# Side-chain swaps in a minibinder against an archaeal putative nucleotidyltransferase

Target, a putative nucleotidyltransferase from Archaea: MEEIDEADSLAVDTNAIIEVLDNAPVTAAVLYGSHARGDATADSDVDLAVVFDDSLGSVETTQARLGLIERLTARLGTDDIDVVPLARTHATLRREIYDDGIVLYGSPDALPAMDDPSPAADQMAAFDELLTEIERVV

Starting minibinder: SSEIDKYIDLLEENIKEMEELAEKIKDKEEKIRLAKLQIRNYKLAQKLVKKKGGNPTKRDKRLVKTAKRVIADLKKYIKKEEANQ

All structures and binding effects reported here were computed, and none was measured.

## Contacts along the target's C-terminal helix

Design 1 made the swaps p.Tyr7Ile, p.Glu30Thr and p.Arg40Glu in the starting binder. Tyr7 had rested against target Ile134, Val137 and Val138, and Glu30 against target Met124. Arg40 had formed salt bridges with target Asp128 and Glu135, hydrogen-bonded to Thr132 and lain across Leu131. The variant was annotated as strongly affinity-lowering in the prediction. It had no reliable bound structure, plausibly because Glu40 put a negative charge beside the target's carboxylates.

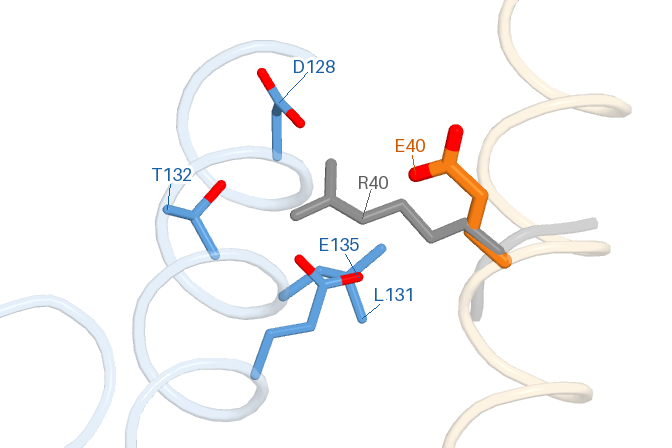
The p.Arg40Glu swap with target Asp128, Leu131, Thr132 and Glu135, showing the old side chain in gray, the new one in orange and target residues in blue. Only one of the repeated predictions is pictured each time, with dashes for its possible hydrogen bonds; the discussion ignores those that don't recur across predictions.

Design 2 combined p.Asp9Met, p.Asn14Tyr and p.Arg40Tyr. Asp9 had only grazed target Leu66, Asn14 had lain against target Phe127, and Arg40 had bridged the target's acidic pair. The computed verdict was a severely impaired binder. No dependable complex emerged. Tyrosine could not have replaced the salt bridges at position 40, and its ring may have been too bulky at position 14.

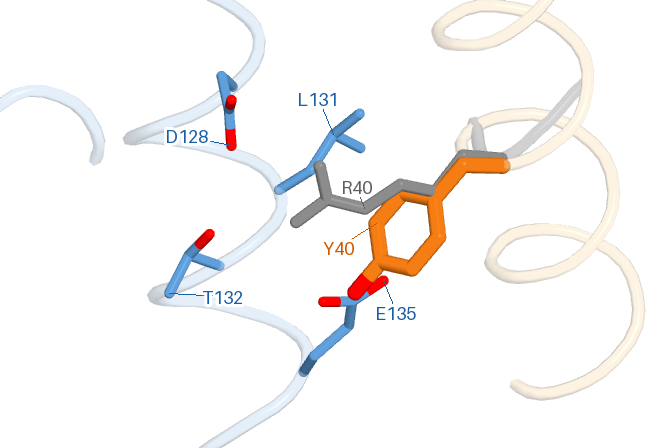
The p.Arg40Tyr swap, laid onto the earlier design's pose, with target Asp128, Leu131, Thr132 and Glu135.

Design 3 carried p.Leu21Asn, p.Leu37Phe and p.Leu48Tyr. These leucines had contacted target Ala120 and Gln123, Met124 and Asp128, and Val138, respectively. The swaps seemed to diminish predicted affinity sharply. The binder's placement became uncertain, perhaps because a polar amide and larger aromatic rings fitted poorly where leucine had sat.

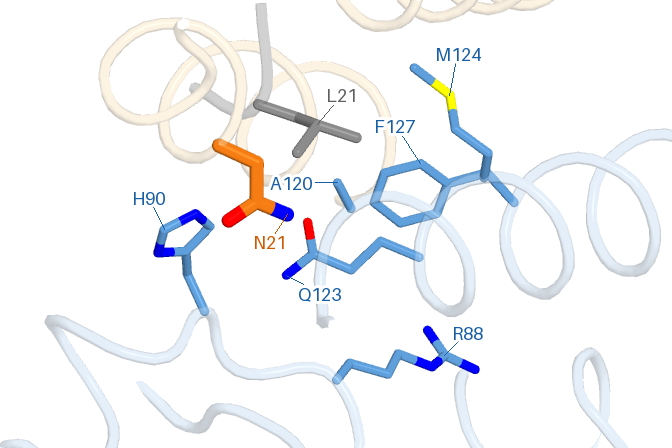
The p.Leu21Asn swap with target Arg88, His90, Ala120, Gln123, Met124 and Phe127.

Design 4 introduced p.Leu21Phe, p.Glu30Arg and p.Leu37Pro. Leu21 had met target Ala120 and Gln123, while Glu30 and Leu37 had both met target Met124, with Leu37 also reaching Asp128. The set was a downgrade to modelled binding. Phe21 extended its contacts to target Met124 and Phe127, and Asn14 reached target Leu130, but Arg30 and Pro37 only brushed the target. Proline lacks the amide hydrogen needed within a helix, so distortion of the binder's second helix may have outweighed the added packing.

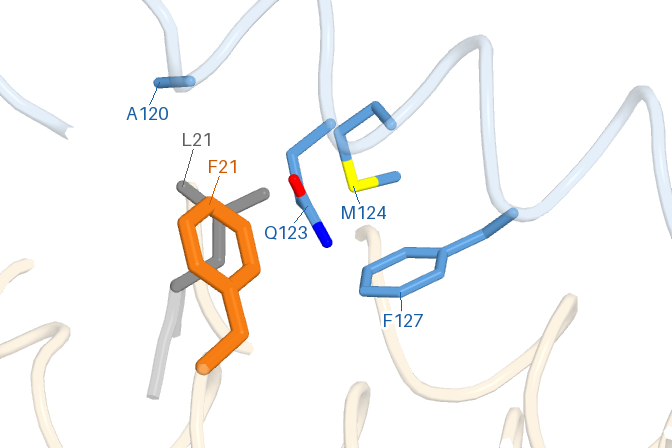
The p.Leu21Phe swap with target Ala120, Gln123, Met124 and Phe127.

## The surface around target Phe127, Leu130 and Ile134

Design 5 comprised p.Leu10Phe, p.Leu37Lys and p.Asn41Ile. Leu10 had spanned target Thr62, Gln63 and Ile134, Leu37 had met target Met124 and Asp128, and Asn41 had covered target Leu131. The prediction classed the variant as strongly affinity-lowering. Lys37 gained a salt bridge to target Asp128 and Ile41 stayed on Leu131, but Phe10 left Thr62 and Gln63, touching Leu130 and Ile134. Binder Tyr7, Asn14 and Glu30 also lost contacts, suggesting a shift of the whole binder that the new ion pair did not offset.

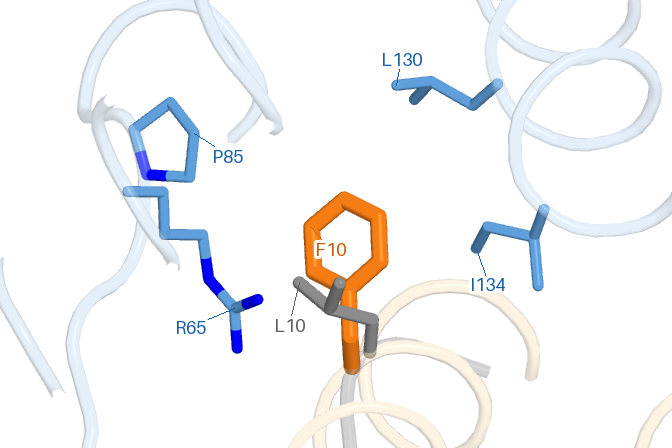
The p.Leu10Phe swap, with the old binder laid onto the new pose, beside target Arg65, Pro85, Leu130 and Ile134.

Design 6 contained p.Glu17Ile, p.Met18Leu and p.Leu34Ile. All of the original residues had touched target Phe127. Glu17 had also paired with target Arg65 and Arg88, and Leu34 had contacted target Met124. The verdict from modelling was a much weaker binder. No trustworthy pose was found. The likely costs were the missing charge at position 17 and a reshaped surface around the target's aromatic ring.

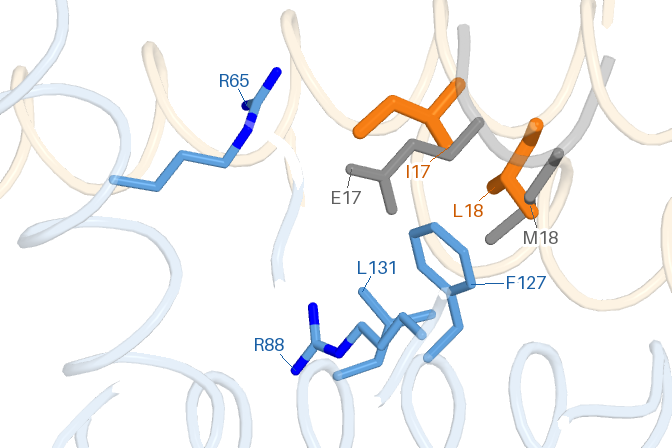
The p.Glu17Ile and p.Met18Leu swaps with target Arg65, Arg88, Phe127 and Leu131.

Design 7 made the swaps p.Tyr7Met, p.Asn14Gln and p.Glu17Asp. Tyr7 had covered target Ile134, Val137 and Val138, Asn14 and Glu17 had touched target Phe127, and Glu17 had paired with target Arg65 and Arg88. Together the swaps appeared to enhance predicted affinity, and this design became the running best with all three carried forward.

Met7 kept target Ile134 and Val138, while Asp17 kept Arg65 and Phe127 but gave up Arg88. Gln14 hydrogen-bonded to the backbone of target Phe127 and lay against that residue and Leu130. Binder Leu10 also reached target Leu130, and binder Leu44 reached Leu131. The slimmer side chains at positions 7 and 17 may have let the binder settle closer, although no swap was tested alone.

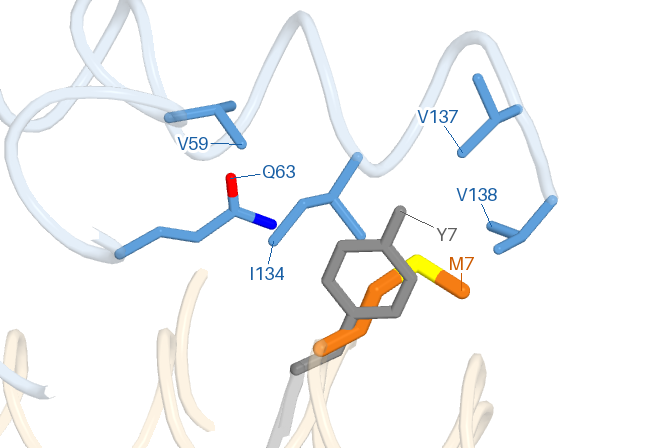
The p.Tyr7Met swap with target Val59, Gln63, Ile134, Val137 and Val138.

Design 8 added p.Glu13Pro, p.Gln14Glu and p.Leu21His to the new running best. Glu13 had touched target Leu66, Gln14 had bonded to the backbone of target Phe127, and Leu21 had met target Ala120, Gln123 and Phe127. This amounted to a large downgrade in computed binding. The complex could not be modelled reliably. Proline probably disturbed the binder's first helix, and glutamate lacked the side-chain hydrogen-bond donor of glutamine.

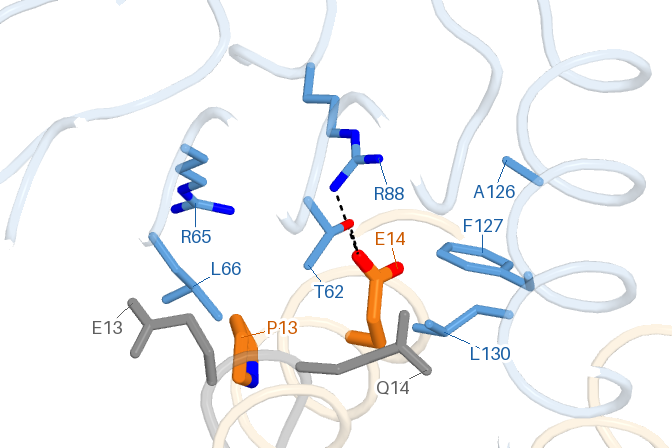
The p.Gln14Glu and p.Glu13Pro swaps with target Thr62, Arg65, Leu66, Arg88, Ala126, Phe127 and Leu130.

## Target Leu131 and its neighbours

Design 9 combined p.Arg40Glu, p.Asn41Gln and p.Leu44Thr. Each original residue had contacted target Leu131, with Arg40 also bonding to Asp128, Thr132 and Glu135, and Leu44 reaching Ile134 and Glu135. The variant was annotated as greatly lowering predicted affinity. As in design 1, which shared the charge reversal, no reliable pose remained. Repulsion was again plausible, and the smaller threonine would have covered less nonpolar surface.

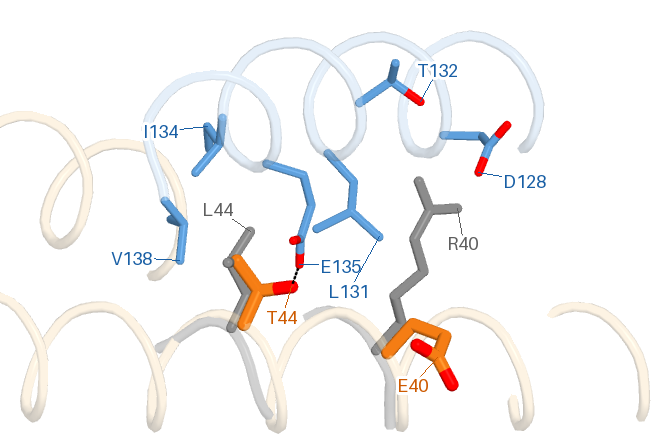
The p.Leu44Thr and p.Arg40Glu swaps with target Asp128, Leu131, Thr132, Ile134, Glu135 and Val138.

Design 10 carried p.Leu10Ser, p.Gln14Val and p.Met18Trp. Leu10 had spanned target Thr62, Gln63, Leu130 and Ile134, while Gln14 and Met18 had both engaged target Phe127. The predicted result was a badly impaired binder. Its position on the target was unresolved. Serine probably left a gap, valine could not form the side-chain hydrogen bond, and tryptophan may have crowded target Phe127.

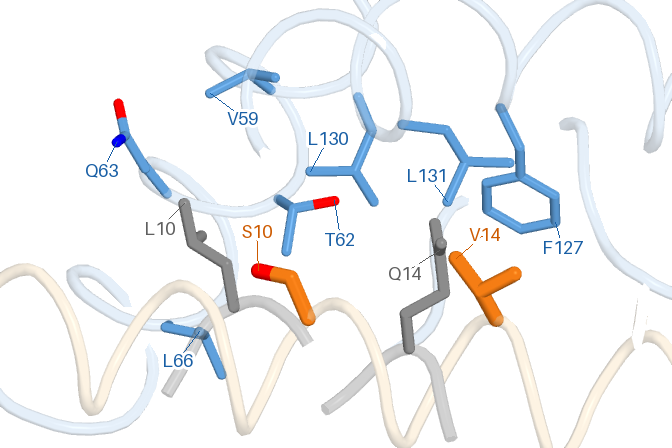
The p.Leu10Ser and p.Gln14Val swaps with target Val59, Thr62, Gln63, Leu66, Phe127, Leu130 and Leu131.

Design 11 introduced p.Met18Asp, p.Leu21Trp and p.Arg40Met. Met18 and Leu21 had lain against target Phe127, Leu21 also against Ala120 and Gln123, and Arg40 had paired with target Asp128 and Glu135. The swaps seemed to cut modelled affinity steeply. No convincing complex was obtained. Possible reasons were a carboxylate against an aromatic ring, excess bulk at position 21 and the loss of charge at position 40.

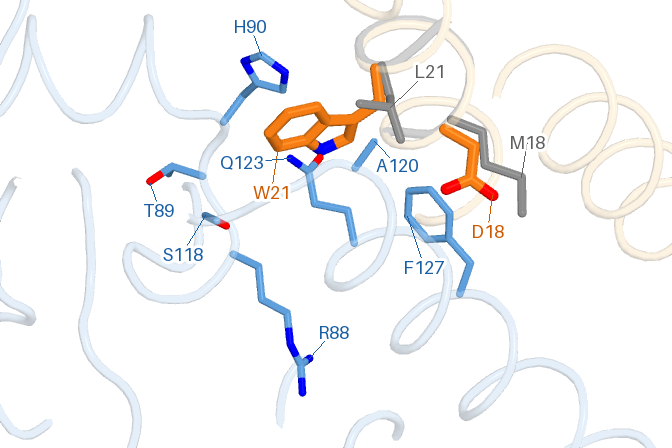
The p.Leu21Trp and p.Met18Asp swaps, laid onto the earlier design's pose, with target Arg88, Thr89, His90, Ser118, Ala120, Gln123 and Phe127.

## The binder's first helix, from target Thr62 to His90

Design 12 comprised p.Glu13Val, p.Gln14Asn and p.Lys24Glu. In the running best, Glu13 had touched target Leu66, Gln14 had engaged target Phe127 and Leu130, and Lys24 had made no stable contact. The set was a large upgrade to predicted binding, and it became the running best with all three swaps retained.

Val13 lay against target Thr62 and Leu66, and Glu24 against target His90. Asn14, the starting residue restored, kept the contacts of Gln14, including the backbone hydrogen bond, while binder Leu44 lost target Leu131. A nonpolar side chain probably suited the Thr62 and Leu66 patch better than a carboxylate, and Glu24 may have complemented the region near target Arg88 and His90. Their separate contributions were not established.

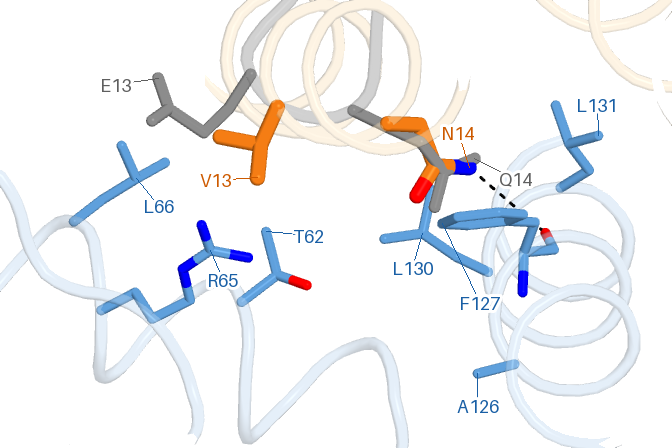
The p.Gln14Asn and p.Glu13Val swaps with target Thr62, Arg65, Leu66, Ala126, Phe127, Leu130 and Leu131.

Design 13 applied p.Asp17Ile, p.Met18Leu and p.Glu24Lys to this running best. Asp17 had paired with target Arg65, Asp17 and Met18 had touched target Phe127, and Glu24 had met target His90. The computation marked the variant as strongly affinity-lowering. It lacked a credible pose, like design 6, which also had Ile17 and Leu18. Lys24 had been compatible with earlier complexes, so the other two swaps were the likelier cause.

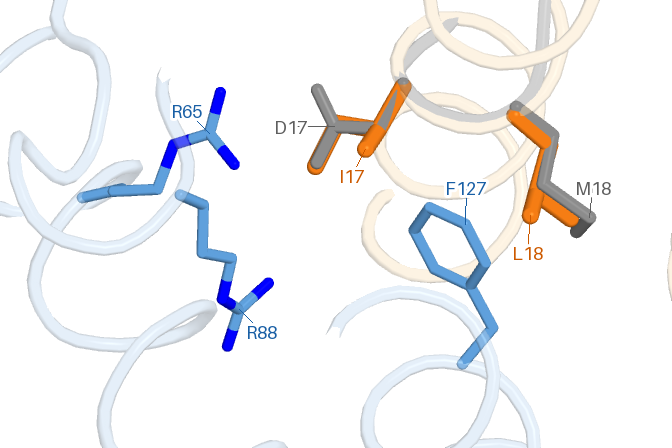
The p.Asp17Ile and p.Met18Leu swaps, laid onto the earlier design's pose, with target Arg65, Arg88 and Phe127.

Design 14 contained p.Leu10Met, p.Leu11Ala and p.Asn14Thr. Leu10 had spanned target Thr62, Gln63, Leu130 and Ile134, Leu11 had touched target Ile134, and Asn14 had bonded to the backbone of target Phe127. The modelled verdict was a roughly equivalent binder, and the running best was unchanged. Met10 kept leucine's contacts except target Gln63, Ala11 only skimmed Ile134, and Thr14 touched Phe127 without the hydrogen bond. Binder Met7 and Val13 shifted partners, and Asp9 gained target Leu66. Neither Leu11 nor the hydrogen bond therefore appeared essential in this setting.

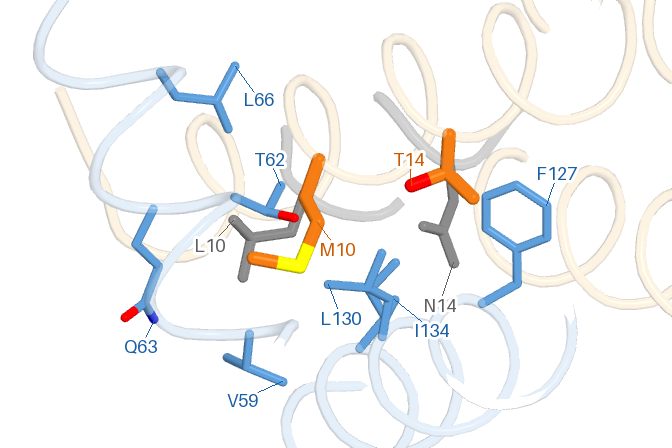
The p.Leu10Met and p.Asn14Thr swaps with target Val59, Thr62, Gln63, Leu66, Phe127, Leu130 and Ile134.

Design 15 made the swaps p.Leu10Ser, p.Asp17Val and p.Ile25Trp. Leu10 had linked the target's Thr62 and Ile134 regions, Asp17 had paired with target Arg65, and the loop residue Ile25 had touched target Ala120. The changes appeared to reduce predicted affinity greatly. Trp25 spread over target Ala120, Gln123 and Met124, and several nearby binder residues gained contacts. However, Ser10 only grazed target Val59, Val17 met Thr62 and Phe127 without a salt bridge, and Asn14 lost its hydrogen bond. Gains near the loop apparently did not repay the losses along the first helix.

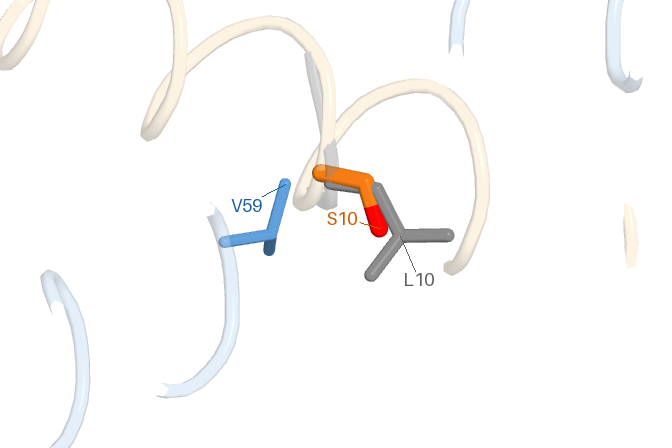
The p.Leu10Ser swap, with the old binder laid onto the new pose, beside target Val59.

Design 16 combined p.Leu10Arg, p.Leu11Ala and p.Glu30Arg. Both leucines had touched target Ile134, Leu10 also Thr62, Gln63 and Leu130, and Glu30 had met target Met124. The combination was a major downgrade to computed binding. Arg30 stayed on target Met124 and Ala11 kept only a slight contact, while Arg10 lost Leu130 and Ile134. Asn14 also lost its hydrogen bond. Since Ala11 had been tolerated in design 14, a charge at the nonpolar position 10 was the leading suspect.

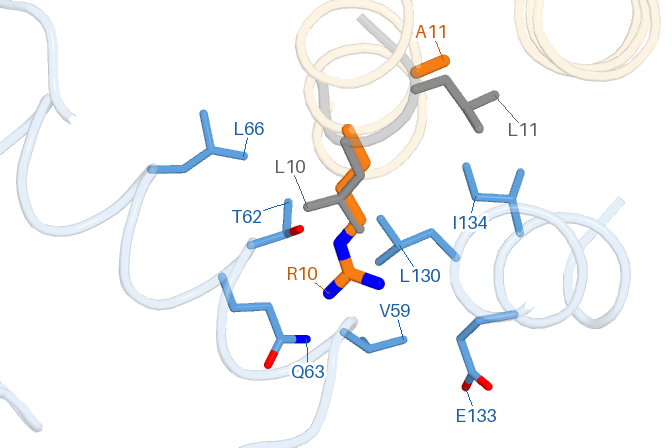
The p.Leu10Arg and p.Leu11Ala swaps with target Val59, Thr62, Gln63, Leu66, Leu130, Glu133 and Ile134.

## Target Met124 and the flanking charges

Design 17 carried p.Val13Met, p.Arg33Phe and p.Leu34Ile. Val13 had touched target Thr62 and Leu66, Arg33 and Leu34 had met target Met124, and Leu34 had also reached Phe127. The variant was annotated as affinity-lowering in the model. Met13 added target Arg65, Phe33 stayed on Met124, and binder Lys16 gained a salt bridge to target Asp82. Ile34 no longer reached target Phe127, which may have mattered, but the contacts did not clearly explain the decline.

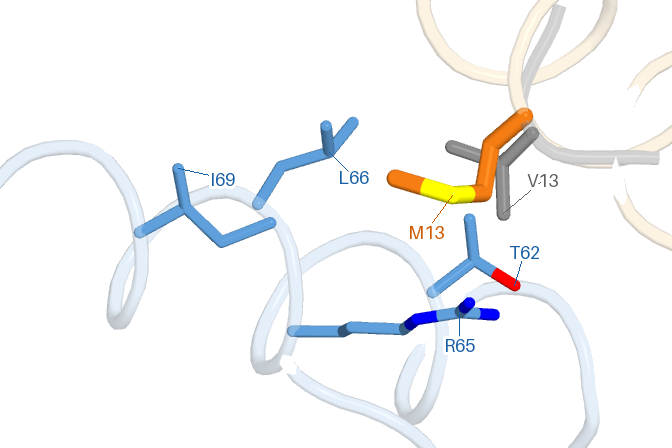
The p.Val13Met swap with target Thr62, Arg65, Leu66 and Ile69.

Design 18 introduced p.Asp17Asn, p.Glu30Val and p.Leu34Phe. Asp17 had engaged target Arg65 and Phe127, Glu30 had touched target Met124, and Leu34 had contacted both Met124 and Phe127. The prediction returned a greatly impaired binder. No reliable arrangement was found. Asparagine kept the shape of aspartate without its charge, consistent with a need for the salt bridge, although crowding by Phe34 was also possible.

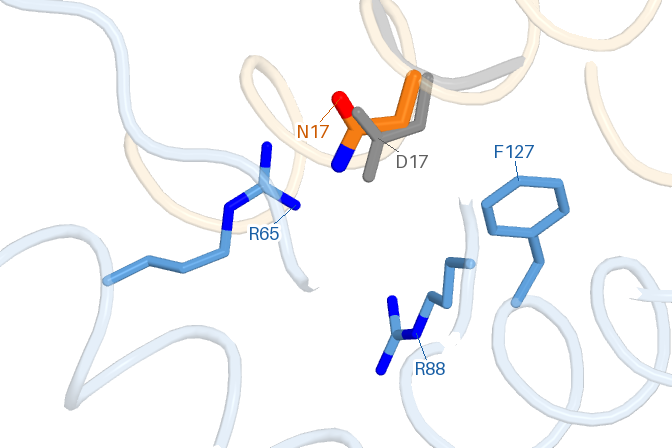
The p.Asp17Asn swap, laid onto the earlier design's pose, with target Arg65, Arg88 and Phe127.

Design 19 comprised p.Glu24Arg, p.Arg40Lys and p.Leu48Ile. Glu24 had touched target His90, Arg40 had engaged target Asp128, Leu131, Thr132 and Glu135, and Leu48 had met target Val138. The swaps seemed to diminish expected affinity. Arg24 kept target His90, reached Leu93 and hydrogen-bonded to Thr92, while binder Ile25 lost Ala120 and Ile48 stayed on Val138. Lys40 kept target Asp128 and Leu131 but lost Glu135 and Thr132, probably because its amine could not span as many partners as a guanidinium group.

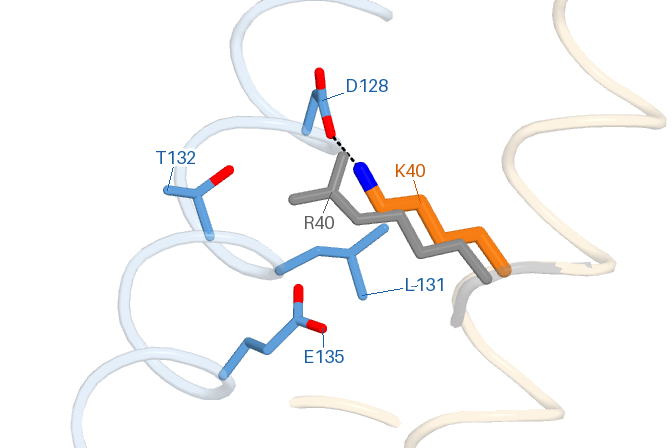
The p.Arg40Lys swap with target Asp128, Leu131, Thr132 and Glu135.

## The interface as a whole

Design 12 was the overall best, with a confidently modelled interface and far better predicted binding than the start. Its net changes were p.Tyr7Met, p.Glu13Val, p.Glu17Asp and p.Lys24Glu.

Final sequence: SSEIDKMIDLLEVNIKDMEELAEEIKDKEEKIRLAKLQIRNYKLAQKLVKKKGGNPTKRDKRLVKTAKRVIADLKKYIKKEEANQ

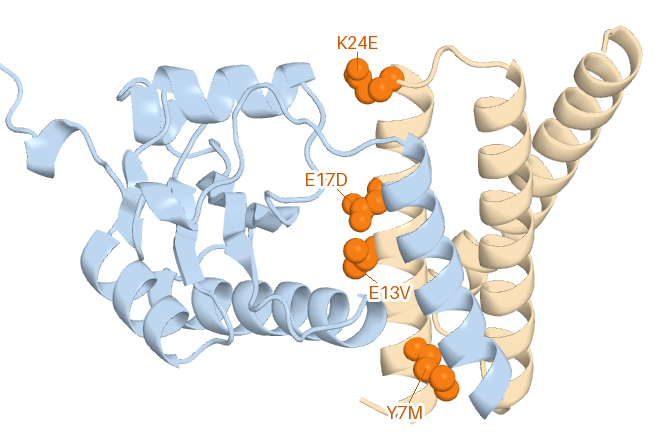
The final complex, with the target in pale blue, the binder in pale orange and side chains that differ from the start as orange spheres.

Because swaps always came in groups, the preferences at individual positions remained inferences. The predictions favored a nonpolar core against the target's C-terminal helix, flanked by matched charges. Binder position 40 favored arginine, facing target Asp128, Thr132 and Glu135. Position 17 favored an acid facing target Arg65, with aspartate in the best design. Position 10 favored leucine or methionine, reaching from target Thr62 to Leu130 and Ile134.

The best model also kept binder Met18 and Leu34 against target Phe127, Leu21 and Leu37 along the stretch from Ala120 to Asp128, and Leu44 and Leu48 against Ile134 and Val138. Met7, Val13 and Glu24 arrived in designs with predicted gains. Position 14 accepted asparagine, glutamine or threonine, and position 11 tolerated alanine.

The predictions disfavored removing the charge at position 17 or 40, placing a small polar or charged residue at position 10, putting proline within either contacting helix, and replacing the core leucines or Met18 with aromatic rings. Extra contacts at the edges did not compensate when those central interactions were lost.